Student: The target is a carrier domain-containing protein from Streptomyces.

Target sequence: MRTVEELIELANTELGTALRCADAAVELAQLDGWDSVHLLRLVALLETALGRRVPVDRMLEARTLREIWAVAVHP

Starting binder: SPLPESPEEAIEMMANFVKAAVKNGKRARPEAIGEEFANIFESRGIKLDPGIPPEEVVPPELQDDPDAAEYMVKSIAYLQKKLAQQ

Predicted complex (target, then binder):
């Protein structure tokens, strides 16, 4: 996974979200259609896609999808 | 595997998740959390005794935050219900 756009594509495909590229920088608390269960499911998808565990505590501190992506690729 | 391997790890992950959900204000319904953790428990073969009251499953570190503790109690009750179903 090289870009936040690839993470957005993964979320849309597997979680059924309708995220756009511009949503990468939107605060998750303000992102319509996004709640805490999406984060939980996304963590599992990322661990599968990357073949390693991800730091859940840092994922939970992320405020945007871009920050989630950054934590995933730079643990 | 990207998922927890033991009941203790799963409960710790759940507790950390609950703390963040309460803090961030976009918490999912307890039913959705319970269902997702039930899927995790089942896929990993993790067991949770259905006879243990949910309040006793909540880790001590959450009990100083009544909002997080209550949210976790509700989510655990749904987890136990889902694990008991067909």
């Amino acid at each position: 996974m090289r870009t936040v756009e690839e993470l957005i594509e993964l979320a849309n495909t597997e979680l059924g979200t309708a995220l756009r590229c511009a949503d990468a920088a939107v605060e998750l608390a303000q992102l319509d259609g996004w709640d805490s269960v999406h984060l939980l499911r996304l963590v599992a998808l990322l661990e599968t896609a990357l073949g390693r565990r991800v730091p859940v505590d840092r994922m939970l501190e992320a405020r945007t999808l871009r920050e989630i992506w950054a934590v995933a690729v730079h643990p | 595997s990207p998922l927890p391997e033991s009941p203790e790890e799963a409960i710790e992950m759940m507790a950390n998740f609950v703390k963040a959900a309460v803090k961030n204000g976009k918490r999912a319904r307890p039913e959705a959390i319970g269902e997702e953790f039930a899927n995790i428990f089942e896929s990993r073969g993790i067991k949770l005794d259905p006879g243990i009251p949910p309040e006793e499953v909540v880790p001590p570190e959450l009990q100083d935050d009544p909002d997080a503790a209550e949210y976790m109690v509700k989510s655990i009750a749904y987890l136990q219900k889902k694990l008991a179903q067909q």

All structures and binding outcomes here are computed predictions, not measurements.

Does L3Y+F17S bind more tightly or more loosely than its parent, the starting binder?

Tutor: Far more loosely, by prediction. In the parent, Phe17 on the binder's first helix rests against target Ser36, Leu40 and Leu60, while the binder's loop residue Leu3 only grazes target Ala44, Glu47 and Arg53. The variant has no reliable placement on the target. Losing the ring is a plausible cause, but this pair cannot separate the two changes.

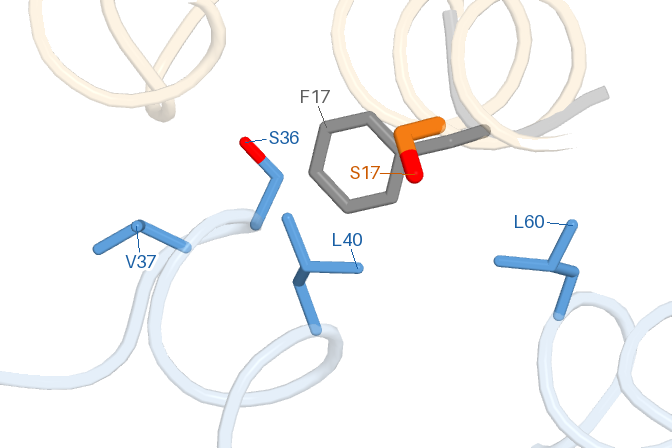
F17S overlaid on the parent's pose, with the old side chain gray, the new one orange, and target Ser36, Val37, Leu40 and Leu60 blue. These views use one predicted model apiece and draw its polar contacts as dashes; the text goes by what most predictions agree on, which may be fewer bonds.

Student: How does F17R+A20E fare against the parent?

Tutor: It is predicted to fare far worse, with no dependable bound arrangement. Binder Phe17 and Ala20, both on the first helix, normally share the covering of target Leu60. Two charged side chains probably suit that greasy surface poorly, since burying a charge costs it its surrounding water.

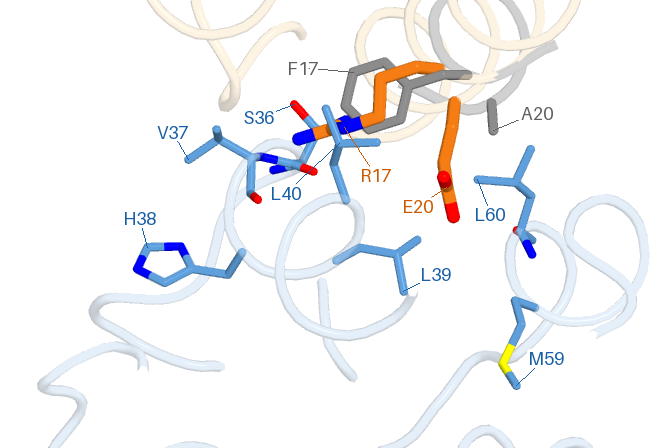
F17R+A20E overlaid on the parent's pose, near target Ser36, Leu39, Leu40, Met59 and Leu60.

Student: Is E36D+I40V bad news for binding?

Tutor: Yes, predicted binding suffers, and the binder's placement becomes uncertain. On the parent's second helix, Glu36 lies against target Leu40 and forms a salt bridge with target Arg41, while binder Ile40 just brushes that same leucine. Each change keeps the chemistry but removes a carbon, so reduced reach may be the trouble.

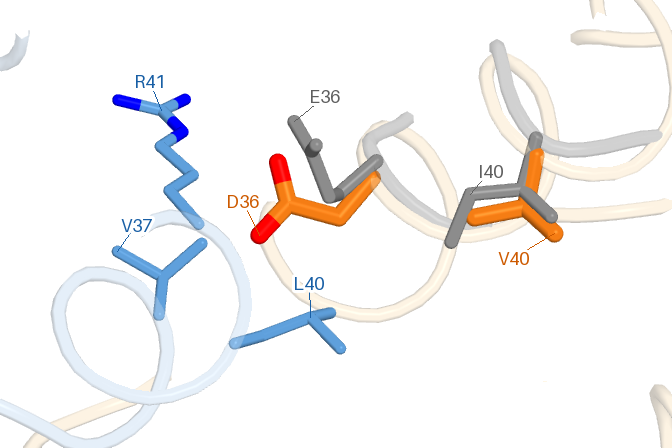
E36D+I40V overlaid on the parent's pose, beside target Val37, Leu40 and Arg41.

Student: Would F17S alone be a gain or a loss?

Tutor: A large predicted loss. Small, polar serine replaces the ring that covers target Ser36, Leu40 and Leu60, and no convincing complex emerges. This change is therefore damaging without L3Y, which suggests that binder Phe17 is a hydrophobic anchor.

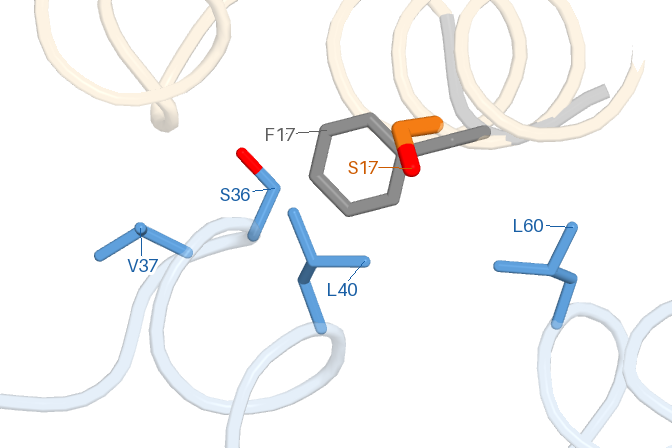
F17S overlaid on the parent's pose, facing target Ser36, Val37, Leu40 and Leu60.

Student: Does M13F make binding tighter or looser?

Tutor: Tighter, the prediction says. Met13 on the binder's first helix hardly reaches target Leu40, whereas phenylalanine settles against both Leu40 and Val56 of the target. Binder Leu3 also picks up target Val43. A broad, rigid ring likely fills this nonpolar space better than flexible methionine. This variant becomes the parent.

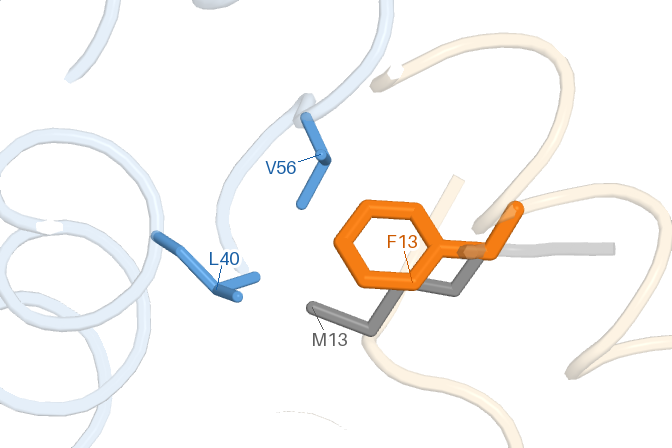
M13F with target Leu40 and Val56.

Student: How does I33L+E61R fare in comparison?

Tutor: Far better in predicted binding. On the binder's second helix, Leu33 touches target Val37 just as isoleucine does. Position 61, on its third helix, has no lasting target contact as either glutamate or arginine.

Elsewhere, binder Phe17 gains target Leu39, binder Ile40 gains target Ala44, and binder Tyr71 forms a hydrogen bond to target Ser36, while binder Glu36 loses contact with target Val37. The binder may be seating itself a little differently, but neither change can take the credit alone. Both join M13F in the parent.

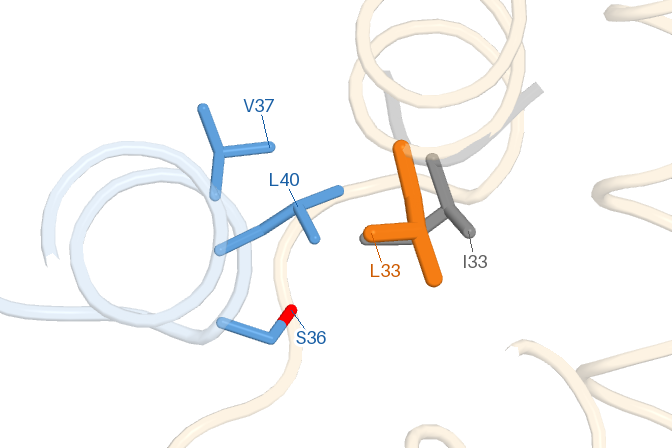
I33L with target Ser36, Val37 and Leu40.

Student: Is K26L+E42K bad news for binding?

Tutor: Yes, binding is expected to weaken. The binder's loop residue Lys26 lies along target Ala29, Gln30 and Asp35, donates a hydrogen bond to the backbone of target Leu31, and pairs with target Asp32. Leucine touches target Leu28, Ala29 and Asp35 and keeps backbone bonding to target Ser36, but lacks the charged tip for the Leu31 and Asp32 links. Binder Leu33 also leaves target Val37. Position 42 on the binder's second helix makes no steady contact either way, so K26L is the likelier cause.

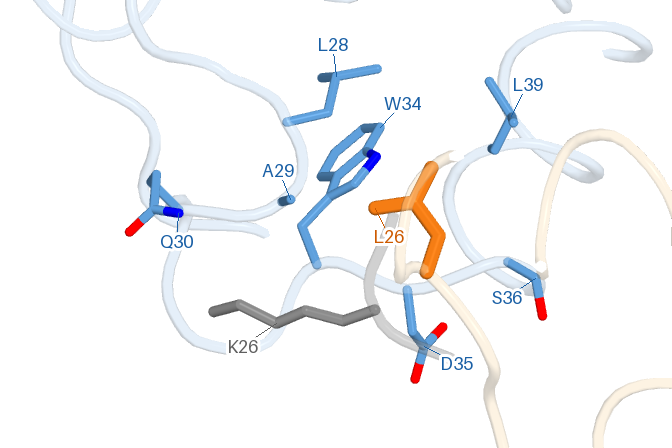
K26L among target Leu28, Ala29, Gln30, Asp35 and Ser36.

Student: Would Y71H be a gain or a loss?

Tutor: A computed loss. Tyr71 on the binder's fourth helix hydrogen bonds to target Ser36, and histidine, probably too short, finds no stable partner. Binder Lys26 also gives up target Gln30, Asp35 and the Asp32 salt bridge, though it gains a bond to the backbone of target Trp34.

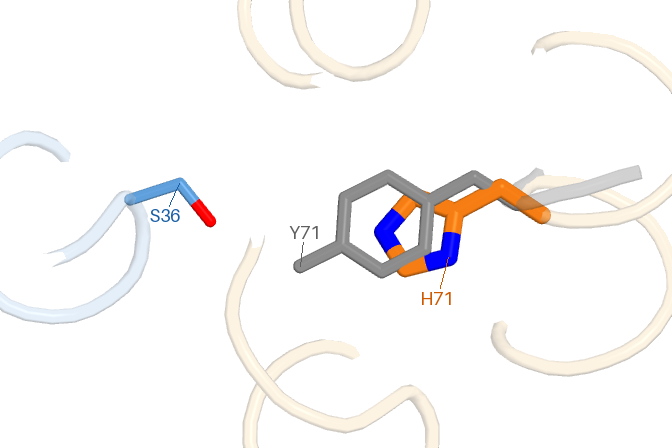
Y71H with target Ser36.

Student: Does K26L+R44L bind more tightly or more loosely than the parent?

Tutor: Much more loosely, as modelled. Binder Leu26 again lacks lysine's polar links, and here the backbone bond to target Ser36 goes too. On the binder's second helix, Arg44 forms a salt bridge with target Glu47, whereas Leu44 holds nothing steadily. Binder Leu3 and Ile40 both leave target Ala44, although binder Asn24 gains a bond to the backbone of target Leu60. Removing charge pairs at separate sites plausibly compounds the damage.

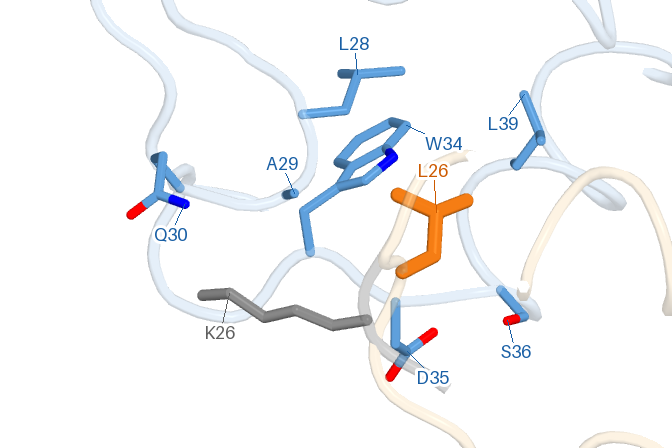
K26L beside target Leu28, Ala29, Gln30, Asp35 and Ser36.

Student: How does N16D+E36R fare?

Tutor: Far worse in the prediction, which yields no trustworthy pose. Asn16 on the binder's first helix only skims target Leu60, but binder Glu36 lies against target Leu40 and Arg41. Arginine there would put like charges side by side, so repulsion is a reasonable guess. The binder's new Asp16 may contribute as well.

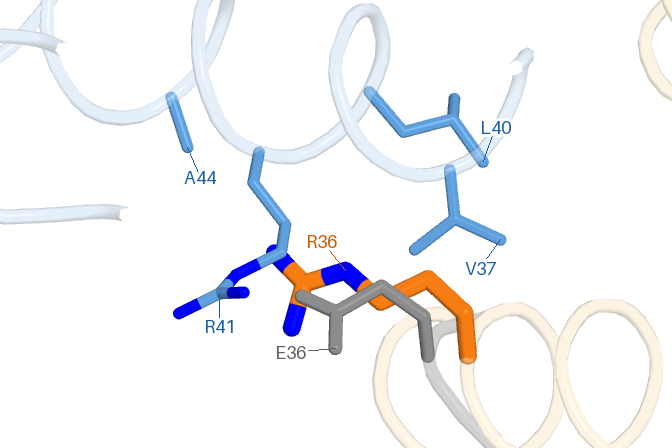
E36R with target Val37, Leu40, Arg41 and Ala44.

Student: Is F37W bad news for binding?

Tutor: Yes, predicted binding suffers badly. Phe37 on the binder's second helix sits against target Leu40, and so does tryptophan. However, binder Leu33 loses target Val37 and binder Ile40 loses target Ala44. The larger ring may prop the helix away from the target, separating the neighbours on either side from their partners.

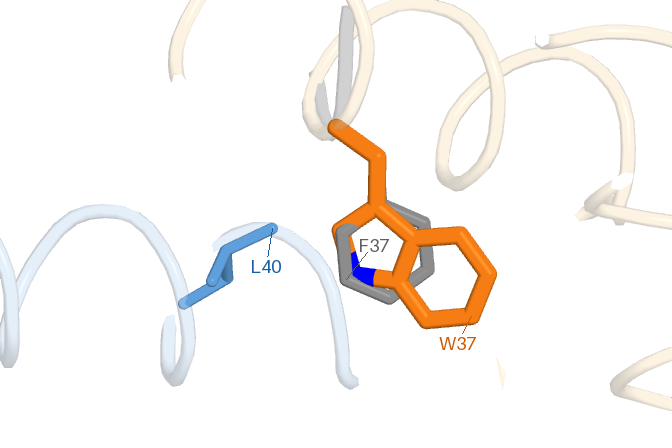
F37W with target Leu40.

Student: Would N16V+Y71Q be a gain or a loss?

Tutor: A large loss in modelled binding. Binder position 16 trades a faint touch on target Leu60 for one on target Asp57. Binder Gln71 fails to keep tyrosine's hydrogen bond to target Ser36. Binder Leu3 loses target Val56, and binder Lys26 loses target Gln30 and Leu31 while adding a backbone bond to target Ser36. This fits a useful role for the tyrosine, though valine's share is unknown.

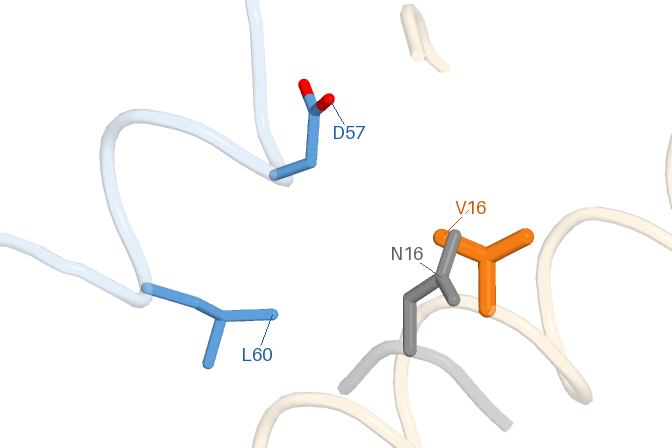
N16V with target Asp57 and Leu60.

Student: Is binding tighter or looser with F37A?

Tutor: Looser, by prediction. Alanine scarcely reaches target Leu40, which phenylalanine covers, and binder Ile40 loses target Ala44. Target Arg53 gains contacts with binder Leu3 and Glu5 but also ends up near the like charge of binder Arg44. Phenylalanine seems the best fit of the three, with excess bulk costing more than a gap.

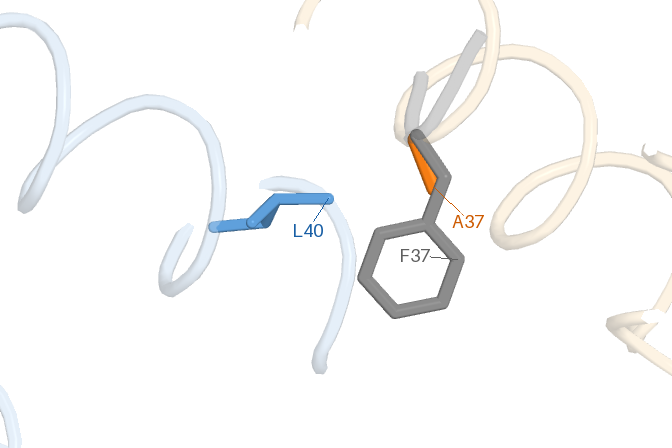
F37A with target Leu40.

Student: How does F13W+R44H fare against the parent?

Tutor: It is expected to fare much worse. Binder Trp13 still meets target Leu40 and Val56, but binder His44 drops the salt bridge to target Glu47. At the start of the binder chain, Ser1 loses backbone hydrogen bonds to target Val56 and Asp57, and Leu3 leaves target Glu47. Crowding by the bigger ring, the missing charge, or both could be responsible.

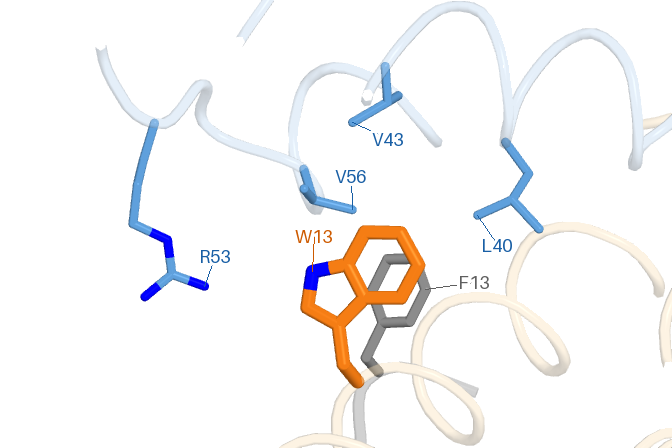
F13W among target Leu40, Val43, Arg53 and Val56.

Student: Is F13M bad news for binding?

Tutor: Yes, computed binding falls sharply. Restoring methionine turns close contact with target Leu40 and Val56 into a glancing touch. Binder Phe17 gains target Val56 but loses target Ser36, while binder Leu3 and Ala20 come off target Val56 and Leu60, respectively. Evidently the ring at binder position 13 still matters with I33L+E61R in place.

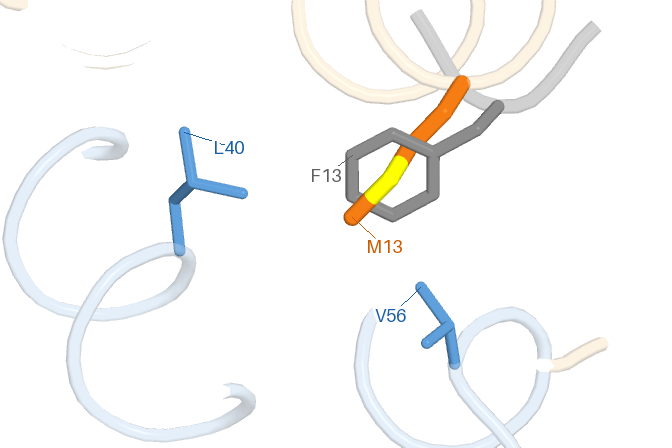
F13M with target Leu40 and Val56.

Student: Would R27N+E36L be a gain or a loss?

Tutor: A heavy predicted loss. Binder loop position 27 only brushes target Asp35 and Ser36 with either side chain. Binder Leu36 keeps glutamate's contacts with target Leu40 and Arg41 and adds target Val37, but binder Leu33 loses that valine, and binder Lys26 loses target Gln30 and Asp32. Removing a negative charge near target Arg41 may hurt, as may removing a positive one near target Asp35.

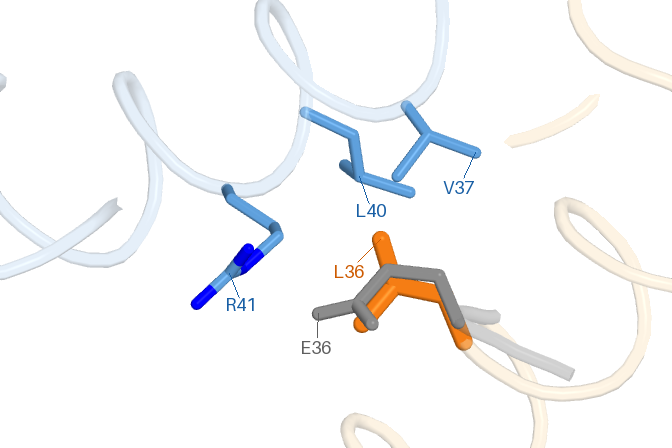
E36L with target Val37, Leu40 and Arg41.

Student: Does A28T+L33Y bind more tightly or more loosely?

Tutor: Far more loosely, as predicted. In the binder's loop, Thr28 keeps alanine's backbone bond to target Ser36 and its contact with target Val37, but no longer rests on target Asp35. Binder Tyr33 spreads from target Val37 onto Ser36 and Leu40. Meanwhile, binder Tyr71 loses its bond to target Ser36, and binder Lys26 loses target Gln30 and Asp32. The added bulk may win local contact at the expense of nearby polar links.

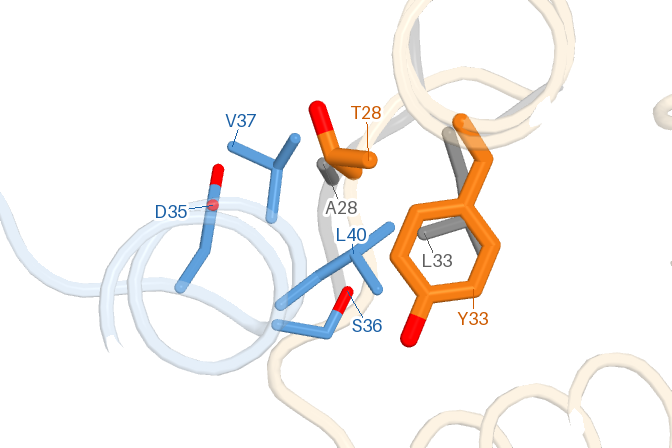
A28T+L33Y with target Asp35, Ser36, Val37 and Leu40.

Student: How does F17D fare?

Tutor: Far worse in the prediction, with no credible docked position. The parent's ring spans target Ser36, Leu39, Leu40 and Leu60. Aspartate is short and charged, so it probably both leaves a gap and resists burial among the leucines.

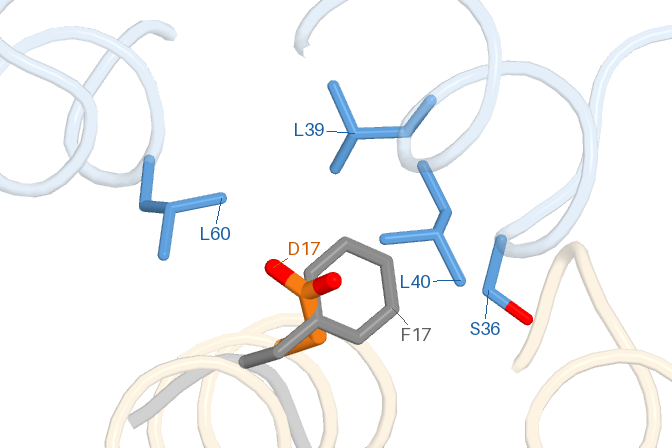
F17D overlaid on the parent's pose, facing target Ser36, Leu39, Leu40 and Leu60.

Student: Is F17V bad news for binding?

Tutor: Yes, modelled binding drops steeply. Valine retains target Leu40 and Leu60 but misses Ser36 and Leu39, and binder Leu3 and Ile40 both lose target Ala44. Together with the serine, arginine and aspartate variants, this suggests that the site needs size as well as nonpolar character.

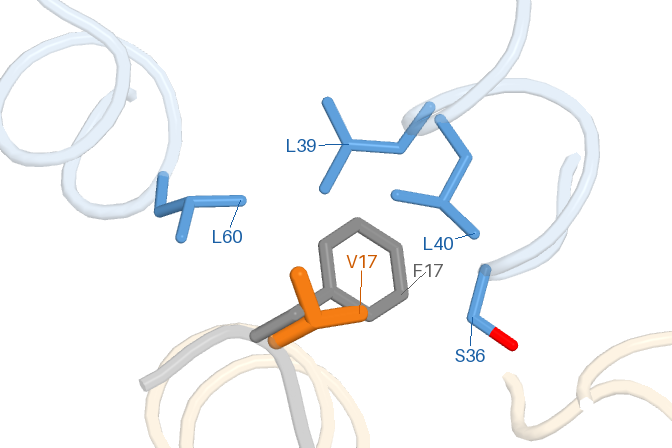
F17V facing target Ser36, Leu39, Leu40 and Leu60.

Student: Which design comes out best overall?

Tutor: The one carrying M13F+I33L+E61R, which is predicted to bind far better than the starting binder and has a confidently modelled interface.

Its sequence is: SPLPESPEEAIEFMANFVKAAVKNGKRARPEALGEEFANIFESRGIKLDPGIPPEEVVPPRLQDDPDAAEYMVKSIAYLQKKLAQQ

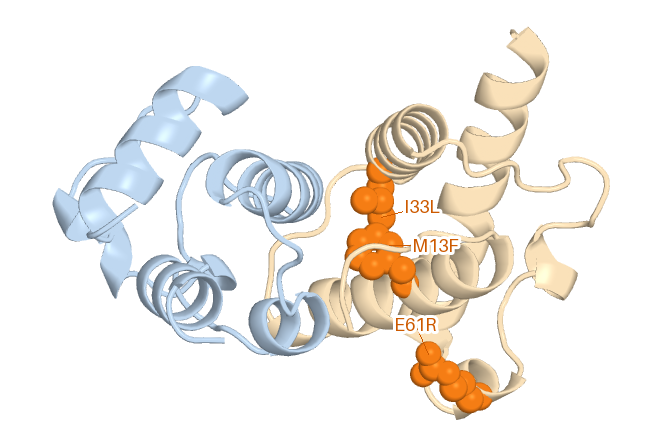
The whole final complex, with the target pale blue, the binder pale orange, and the side chains of M13F+I33L+E61R as orange spheres.

Student: What does this target want from a binder?

Tutor: The predictions favor a closely fitted nonpolar core around target Leu40, built from binder Phe13, Phe17 and Phe37. The first of these extends to target Val56 and the second to target Leu39 and Leu60. Beside them, binder Ala20, Leu33 and Ile40 meet target Leu60, Val37 and Ala44, respectively. The benefit of binder Leu33 is seen only together with Arg61, which has no steady target contact.

Around that core, they favor matched polar partners: binder Lys26 for target Asp32 and the nearby backbone, binder Tyr71 for target Ser36, binder Glu36 near target Arg41, and binder Arg44 for target Glu47. Only the tyrosine is tested by a single change, so the case for the charged residues is less direct.

They disfavor small or charged side chains at binder position 17, methionine at 13, and either alanine or tryptophan at 37. Paired changes also caution against removing or reversing the surrounding charges, and against extra bulk at binder positions 13, 28 and 33. A larger side chain appears to help when it fills a gap and leaves its neighbours' contacts intact.